# Side-chain replacements in an antibody Fv designed against ribosomal protein S18-alanine N-acetyltransferase

The target is ribosomal protein S18-alanine N-acetyltransferase from Sphaerotilaceae.

Target sequence: MSAQFRGTRPVAAGLAAAGAAPTIRPMTVFDLDAVLSIEQRAYSFPWSRGNFIDSLASGYGAWVLETSRPAESPRPVTAEPPRLLGYYLAMPGVEELHLLNITVAPDCQGQGHGRWMLGHLQQQAVAQSAPTLWLEVRAHNLRAQALYLRCGFETVGRRKAYYPAGQGQREDALVMRKALAQAVDPAVEGSA

Starting Fv, each chain numbered sequentially: VH: EVKLVESGGGLVQPGGSLKLSCAASGITLGDYSMSWVRQTPEKRLEWVAYITDDGSETYYPDTVKGRFTISRDNAKNSLYLQMSSLRSEDTAMYYCARLKIVLKFRYVPDVWGAGTTVTVSS VL: DIQMTQSPSSLSASLGGKVTITCKASQDIRHDLAWYQHKPGKGPRLLIQYYFKSLPDIPSRFTGSGSGRDYSFSISNLEPEDIAIYYCLQYNTTDTFGGGTQLEIK

Here is the predicted structure of the unmutated complex.
């Protein structure tokens, strides 16, 4: 079972939006109960609490996607707290950022949340001056692969028998890369 | 502070059996996948067993497969290695190790005990 | 499995100096390499993981580099506490350690 995203659903522009767009913020240890609840529902082979704790302690980029608070609202006693919609973790290297885990809550999939988190990941890579993003994806997860391709990733390798697949079997991973320096620089001065 | 303490090492004859134990403190062992790694007299490090956090999967290299069994008791915060059909090449310092994620499904040891010595000799 | 050839097996250097240890893999491991320090009477200590990123609290004088099959680990400004055996570990496939390098200082 995989928590890979399925696509996006645009909000109809001609209707008044009921609330603000979801927000992305840093993950903390106080998020881990909610994160683990999603992780355990999303995957047959979930990460452990210790994996998340060590990722935070190691300085990996860790982010949550949650419902917005109403912008005009003070904090009323009865206000519902933000609900966790998804999260991702990325390990920084020298001149690169490696996406380790990206997860949308199973009941929130198909709403563009995965694409939004990938956009945020790219912003983090630019902020760190990391010219390359990396990720792995299950070889038979064609839906996630198609999303990554649309987001500018390309397949560059394979890790044999990387993912557990149950019943003593394992599944290959495709290794995908996105080179952020691929964009044509429109600031090249044509006056010379 | 996180601490792993191995015990159960000793001198054993070829063909014999030995059970190693690892007691953890300062962490909840059930939150982590675990491994046994040994250092030979030649100072080579060799992975010998791996177990998932819930104990549902175990893995062994061919050199020990069928002779060694890794197990855990998360309620006792403990890890075990049952060794049987021991050979002289199993002589080593045996380390209990906590595993850290370095890729979604790749792990490296990050917290190690001080080790327990197993000597297989006639 | 992937073979890791670590060189040299031992070396000696002066305090304040710099040393470099190499590991060569039998195939491309795409920076899936970690480096460990092992002192007598203690368990090994993880120094560097994925793409040469040092762990928190590891001095910046420990650095890694390389690509493909060829990797290096360097220690600058050598201190007495750096006397140890150093190991590389590849994790591109099943974890495989290099043969180790004994560092002596003086």
């Amino acid at each position: 079972m995989s928590a890979q995203f399925r696509g996006t659903r645009p909000v109809a522009a001609g209707l008044a939006a009921a609330g603000a767009a979801p927000t992305i913020r840093p993950m903390t240890v106080f998020d881990l109960d909610a994160v683990l609840s999603i992780e355990q529902r999303a995957y047959s082979f979930p990460w452990s609490r210790g994996n998340f704790i060590d990722s935070l302690a190691s300085g990996y980029g860790a982010w949550v996607l949650e419902t917005s608070r109403p912008a005009e609202s003070p904090r009323p006693v009865t206000a519902e707290p933000p609900r966790l919609l998804g999260y991702y973790l990325a390990m920084p290297g020298v001149e690169e950022l490696h996406l380790l885990n990206i997860t949308v809550a199973p009941d929130c999939q198909g709403q563009g949340h995965g694409r939004w988190m990938l956009g945020h990941l790219q912003q983090q890579a630019v902020a760190q001056s990391a010219p390359t993003l990396w990720l792995e994806v299950r070889a038979h997860n064609l839906r996630a692969q198609a999303l990554y391709l649309r987001c500018g990733f390309e397949t560059v390798g394979r890790r044999k028998a990387y993912y557990p697949a149950g019943q003593g079997q394992r599944e290959d991973a495709l290794v995908m890369r996105k080179a952020l320096a691929q964009a044509v620089d429109p600031a090249v001065e044509g006056s010379a | 502070e996180v601490k792993l303490v191995e015990s159960g090492g000793g001198l054993v004859q070829p063909g014999g059996s030995l059970k190693l134990s690892c007691a953890a403190s300062g962490i909840t062992l059930g939150d982590y996948s675990m491994s046994w790694v040994r250092q030979t007299p030649e100072k080579r490090l060799e992975w010998v067993a791996y177990i998932t956090d819930d104990g549902s999967e175990t893995y062994y290299p061919d050199t020990v497969k069928g002779r060694f069994t890794i197990s855990r008791d998360n309620a006792k915060n403990s890890l075990y290695l049952q060794m049987s059909s021991l050979r002289s090449e199993d002589t080593a310092m045996y380390y209990c190790a906590r595993l850290k994620i370095v890729l979604k499904f790749r792990y490296v040891p990050d917290v190690w005990g001080a080790g327990t010595t197993v000597t297989v000799s006639s | 499995d992937i073979q890791m050839t670590q060189s040299p097996s031992s070396l000696s250097a002066s305090l304040g100096g710099k040393v470099t240890i190499t590991c060569k893999a039998s195939q491309d491991i795409r920076h899936d390499l970690a480096w460990y320090q092992h002192k007598p009477g203690k368990g090994p200590r993880l120094l560097i993981q994925y793409y040469f990123k040092s762990l928190p609290d590891i001095p910046s004088r420990f650095t890694g580099s390389g690509s493909g099959r060829d990797y290096s680990f360097s220690i600058s400004n050598l201190e007495p506490e750096d006397i140890a055996i150093y190991y590389c570990l590849q994790y591109n496939t099943t974890d495989t350690f290099g043969g180790g390098t004994q560092l002596e200082i003086k």

All structures and outcomes here are computed predictions, untested by experiment.

## Light-chain Arg30→Met

Light-chain Arg30→Met, in CDR-L1, is predicted to be beneficial. Arginine only grazes target Val175, whereas methionine rests against it, plausibly because an uncharged, nonpolar side chain suits valine better. Elsewhere, heavy-chain Asp53 loses contact with target Ser48. This variant becomes the parent, the design on which further replacements are built and judged.

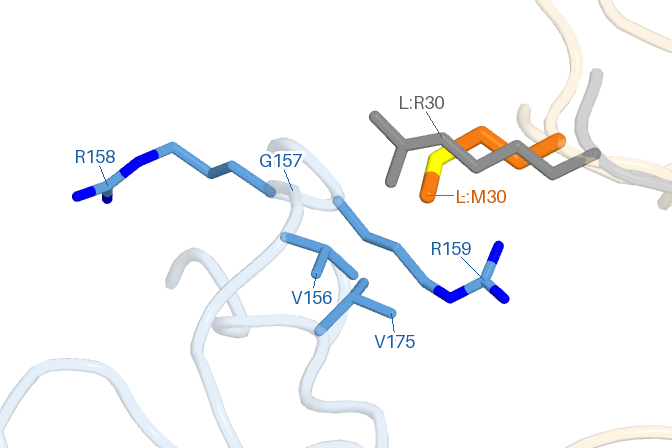
Light-chain Arg30→Met near target Arg159 and Val175, with the old side chain gray, the new one orange and target residues blue. These views use one predicted model apiece and draw its polar contacts as dashes; the text goes by what most predictions agree on, which may be fewer bonds.

## Heavy-chain Ile101→Pro

Heavy-chain Ile101→Pro, in CDR-H3, ranks worse than the parent. Both residues pack against target Trp47 and Asn51 and make a backbone hydrogen bond to target Tyr60, but proline loses the backbone bond to target Asp54. Proline has no amide hydrogen to donate, which probably explains the cost. Isoleucine stays.

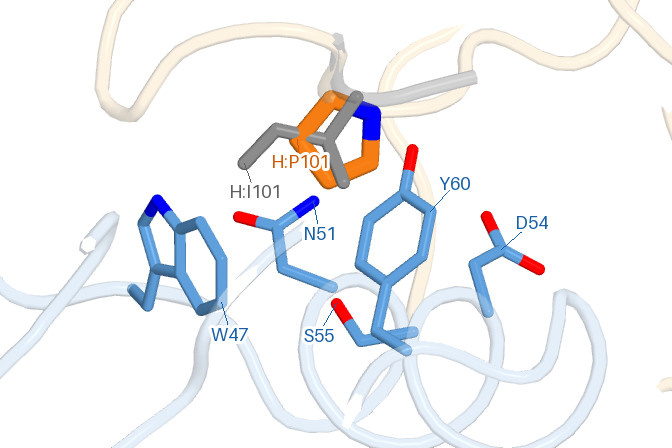
Heavy-chain Ile101→Pro beside target Trp47, Asn51, Asp54 and Tyr60.

## Light-chain Lys53→Arg

In CDR-L2, light-chain Lys53→Arg is predicted to be neutral and is not adopted. Arginine preserves the positive charge and the contact with target Gly93, and also reaches target Pro92. Added contact does not necessarily improve a design.

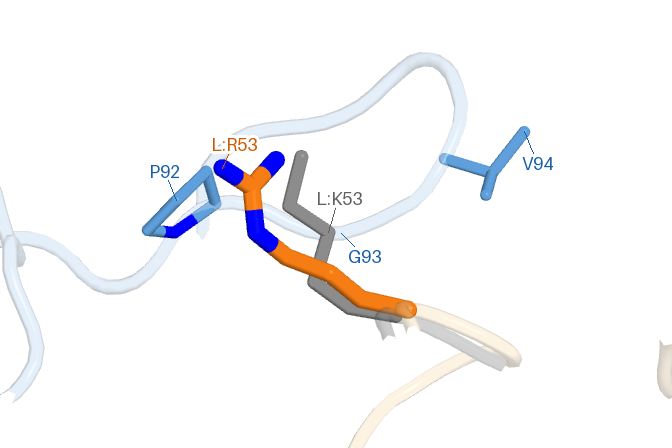
Light-chain Lys53→Arg beside target Pro92, Gly93 and Val94.

## Heavy-chain Leu103→Ile with light-chain Tyr50→Gly/Tyr51→Phe

Combining heavy-chain Leu103→Ile with light-chain Tyr50→Gly/Tyr51→Phe weakens the modelled interaction, so the parent stands. In CDR-L2, Tyr50 lies against target Met91 and His98 and hydrogen-bonds to the histidine; glycine merely brushes Met91. Phe51 retains the old contacts with target Val94, Glu96 and Trp134 and adds His98. In CDR-H3, Ile103 keeps target Tyr162 but trades His98 for Leu100 and Arg159. Losing the light-chain Tyr50 side chain is a likely cause, although the replacements are not tested separately.

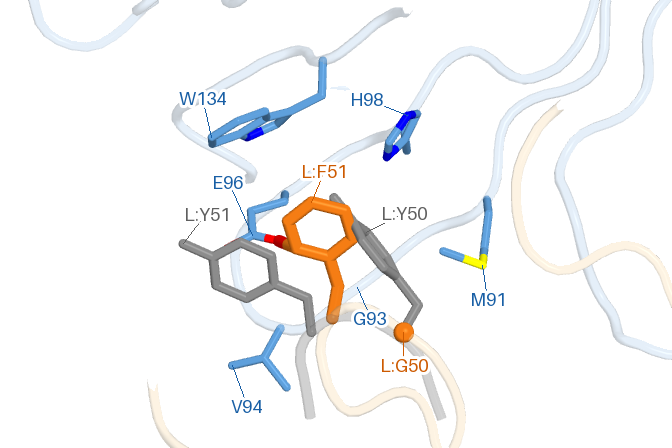
Light-chain Tyr50→Gly/Tyr51→Phe near target Met91, Glu96, His98 and Trp134.

## Light-chain Phe52→Gly/Lys53→Arg/Leu55→Met

With light-chain Phe52→Gly/Lys53→Arg/Leu55→Met, all in CDR-L2, the modelled interaction gets stronger, and all three enter the parent. Where lysine touches target Gly93, arginine now hydrogen-bonds to the backbone of target Ser58 and Pro92 and lies along Tyr60, Met91 and Pro92. Its guanidinium group is well suited to bridging backbone carbonyls.

Before and after, light-chain position 52 only skims target Val94, and position 55 has no lasting contact. Since arginine alone is neutral, its neighbours appear to matter, perhaps because a flexible glycine lets the loop reposition it.

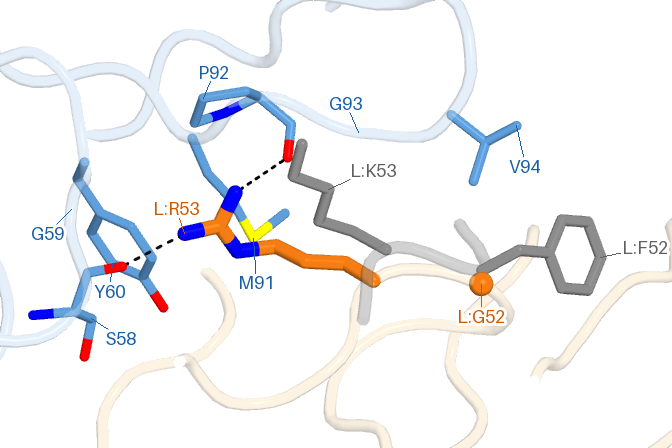
Light-chain Phe52→Gly/Lys53→Arg near target Ser58, Tyr60, Met91, Pro92 and Val94.

## Heavy-chain Ile101→Pro in the updated parent

Made in this parent, heavy-chain Ile101→Pro ranks about the same and is set aside. Its contacts with target Trp47, Asn51 and Tyr60 persist, though heavy-chain Lys100 loses a salt bridge to target Asp54. Here isoleucine already lacks the backbone bond to Asp54, so proline presumably has less to take away. The effect of a replacement depends on its background.

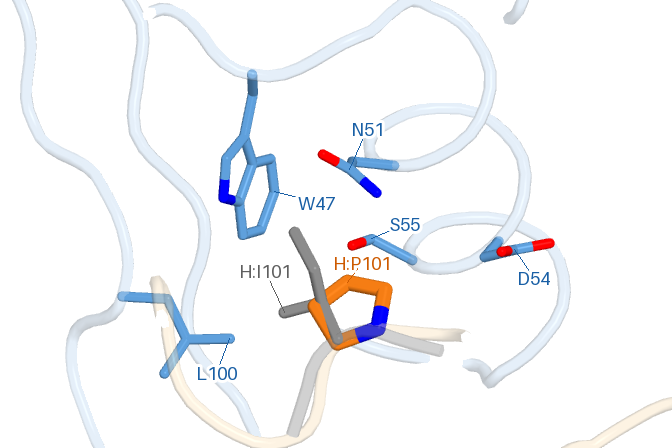
Heavy-chain Ile101→Pro among target Trp47, Asn51, Asp54 and Leu100.

## Heavy-chain Phe105→Leu

Heavy-chain Phe105→Leu, in CDR-H3, is predicted to be strongly deleterious and is discarded. Phenylalanine nestles among target Phe45, Tyr162, Tyr163 and Pro164. Leucine keeps the tyrosine contacts and the backbone hydrogen bond to Tyr162 but no longer reaches Phe45 or Pro164. Heavy-chain Leu103 also loses its packing against target Tyr162. This aromatic patch seems to need a broad, flat ring as well as hydrophobicity.

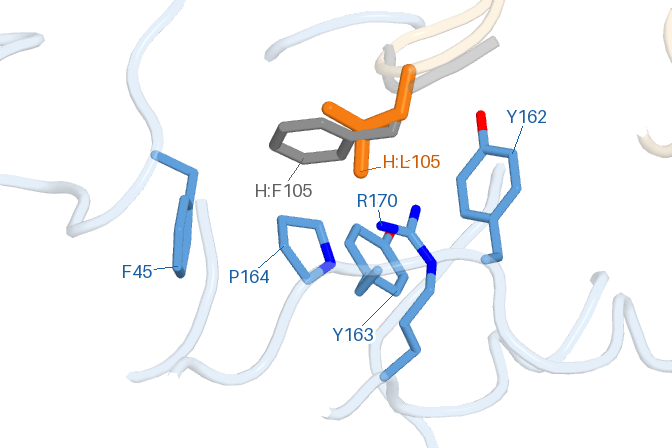
Heavy-chain Phe105→Leu among target Phe45, Tyr162, Tyr163 and Pro164.

## Heavy-chain Thr52→Asn

Heavy-chain Thr52→Asn, in CDR-H2, leaves the modelled interaction essentially unchanged. Neither small polar residue engages the target consistently, and a new contact between heavy-chain Glu57 and target Phe45 brings no evident gain. The parent keeps threonine.

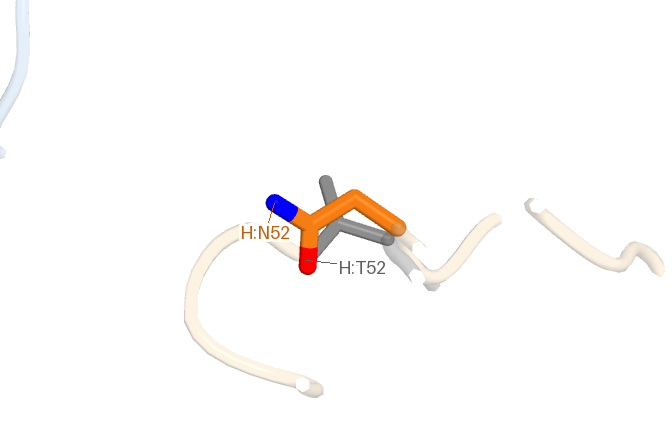
Heavy-chain Thr52→Asn, with no target residue near enough to draw.

## Heavy-chain Phe105→Asp

The variant carrying heavy-chain Phe105→Asp ranks far worse, so phenylalanine remains. Aspartate forms a salt bridge with target Arg170 and still touches Pro164, but gives up packing against Phe45, Tyr162 and Tyr163, along with the backbone bond to Tyr162. A charge pair is apparently poor compensation for aromatic packing.

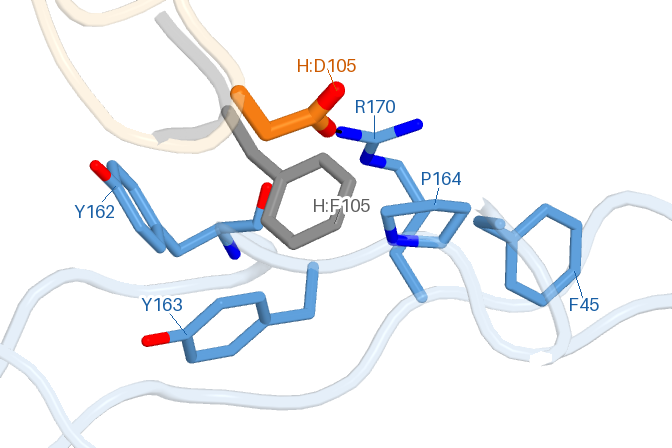
Heavy-chain Phe105→Asp near target Phe45, Tyr162, Pro164 and Arg170.

## Heavy-chain Tyr59→Leu

For heavy-chain Tyr59→Leu, in CDR-H2, the predicted effect is neutral, and the parent is retained. Tyrosine makes only glancing contact with target Arg170 in this parent, and leucine has no stable partner, suggesting there is little to lose here.

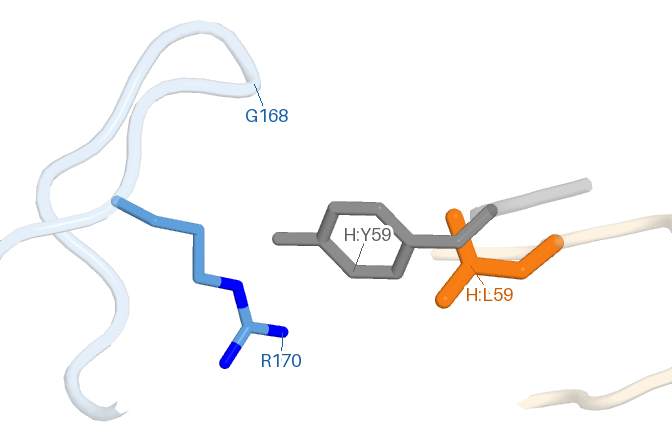
Heavy-chain Tyr59→Leu near target Gly168 and Arg170.

## Heavy-chain Lys104→Gly with light-chain Tyr51→Phe/Pro56→Arg

Heavy-chain Lys104→Gly with light-chain Tyr51→Phe/Pro56→Arg ranks roughly level with the parent and is not carried forward. In CDR-H3, glycine loses lysine's packing against target Trp47 and Leu100 but preserves the backbone bonds to Trp47 and Tyr162. In CDR-L2, Phe51 still touches target Val94 but lacks the hydroxyl that bonds to its backbone. Arg56 maintains contact with target Ser58 and adds a bond to the backbone of Ala57. These gains and losses may cancel, or each may be small.

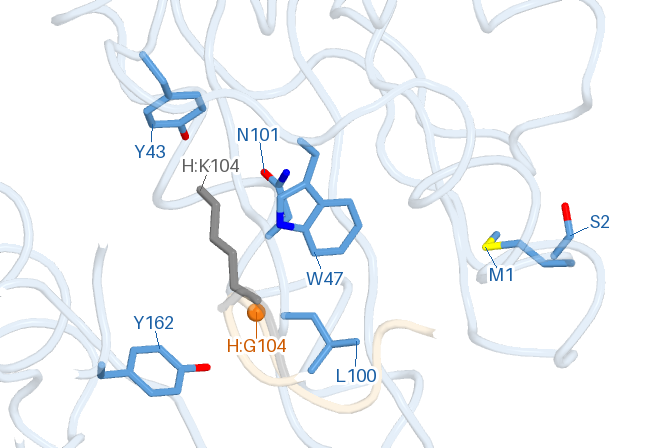
Heavy-chain Lys104→Gly near target Trp47, Leu100 and Tyr162.

## Heavy-chain Ile101→Pro/Arg106→Leu/Asp110→Ala

The CDR-H3 combination heavy-chain Ile101→Pro/Arg106→Leu/Asp110→Ala ranks better and becomes the parent. Beforehand, heavy-chain Arg106 sits near target Arg170 and heavy-chain Asp110 near target Asp54, each facing a like charge. Leucine removes the positive charge and still packs against target Tyr162, while alanine removes the negative one and makes no persistent contact. Proline preserves isoleucine's contacts, and heavy-chain Leu103 gains packing against target Leu100.

Relief of repulsion may outweigh the loss of arginine's bonds to the backbone of target Lys160 and Tyr162, and of heavy-chain Lys100's salt bridge to target Asp54. Proline alone is neutral in the same background, but neither of the other replacements is isolated.

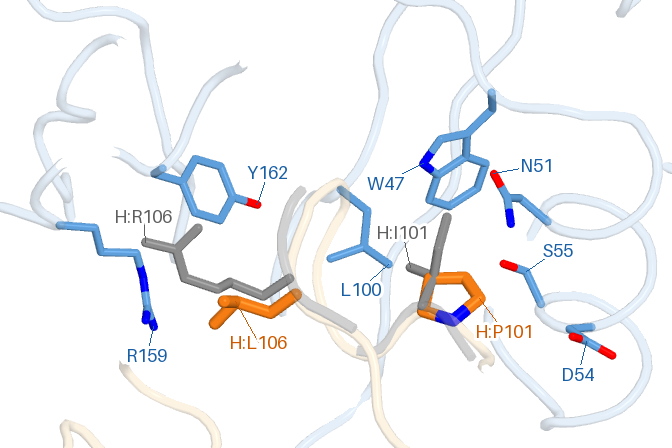
Heavy-chain Ile101→Pro/Arg106→Leu near target Trp47, Asn51, Asp54 and Tyr162.

## Light-chain Tyr50→Trp/Tyr51→Leu/Pro56→Glu

Light-chain Tyr50→Trp/Tyr51→Leu/Pro56→Glu is predicted to be deleterious and is dropped. Tryptophan extends the packing to target His98 and Trp134 but forfeits the hydrogen bond to Glu96. Leucine loses the bond to target Val94 and most of that contact, and glutamate lets go of target Ser58. Light-chain Arg53 also stops packing against target Tyr60 and Met91. A larger ring seemingly cannot offset these losses across CDR-L2, though no single replacement can be blamed.

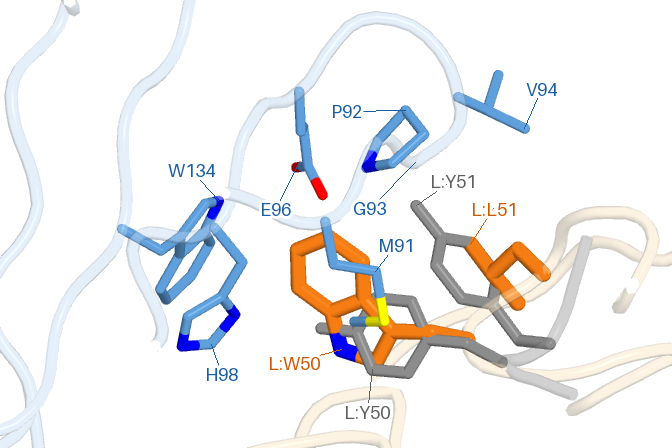
Light-chain Tyr50→Trp/Tyr51→Leu near target Met91, Val94, Glu96, His98 and Trp134.

## Heavy-chain Pro101→Glu

With heavy-chain Pro101→Glu, the modelled interaction gets much weaker, so proline stays. Glutamate still packs against target Trp47 and Asn51 and even hydrogen-bonds to them, but the backbone bond to target Tyr60 disappears. Heavy-chain Lys100 loses its bond to target Ser58, and heavy-chain Leu103 its packing against target Leu100 and Tyr162. New contacts from heavy-chain Asp31 and Asp53 do not compensate. A carboxylate near target Asp54 may be repelled, unsettling the loop.

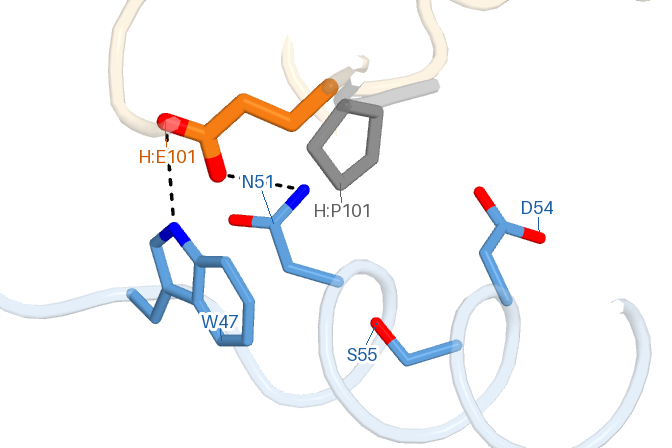
Heavy-chain Pro101→Glu beside target Trp47, Asn51, Asp54 and Ser55.

## The final design and what the target favors

The best design carries heavy-chain Ile101→Pro/Arg106→Leu/Asp110→Ala and light-chain Arg30→Met/Phe52→Gly/Lys53→Arg/Leu55→Met. It ranks far better than the starting Fv, and its interface is predicted with confidence.

Final sequence: VH: EVKLVESGGGLVQPGGSLKLSCAASGITLGDYSMSWVRQTPEKRLEWVAYITDDGSETYYPDTVKGRFTISRDNAKNSLYLQMSSLRSEDTAMYYCARLKPVLKFLYVPAVWGAGTTVTVSS VL: DIQMTQSPSSLSASLGGKVTITCKASQDIMHDLAWYQHKPGKGPRLLIQYYGRSMPDIPSRFTGSGSGRDYSFSISNLEPEDIAIYYCLQYNTTDTFGGGTQLEIK

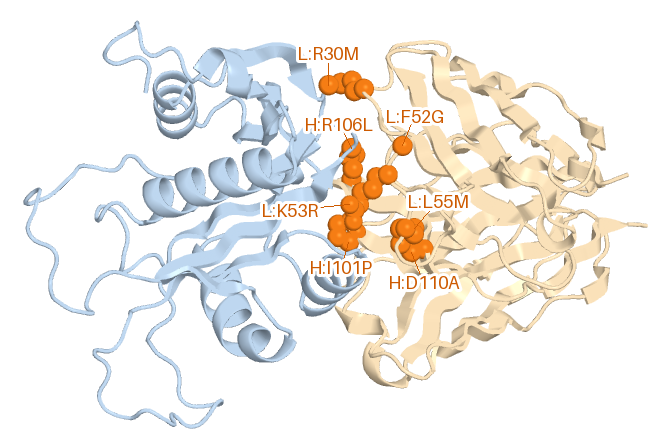
The final complex, with the target pale blue, the binder pale orange and side chains that differ from the start as orange spheres.

On the heavy chain, the predictions favor a CDR-H3 anchored by an aromatic Phe105 among target Phe45, Tyr162, Tyr163 and Pro164. Nonpolar residues support it: proline or isoleucine at 101 against target Trp47, and leucines at 103 and 106 against target Tyr162. The basic Arg98 and Lys100 complement target Asp54.

On the light chain, they favor methionine at 30 against target Val175, and retain the acidic Asp32 opposite target Arg159. The preferred CDR-L2 has hydrogen-bonding tyrosines at 50 and 51, with Arg53 reaching the target backbone when accompanied by Gly52 and Met55.

They disfavor leucine or aspartate at heavy-chain 105, glutamate at heavy-chain 101, and proline where it costs a backbone hydrogen bond. Less certainly, they argue against replacing both CDR-L2 tyrosines together, and against leaving like charges beside target Asp54 and Arg170.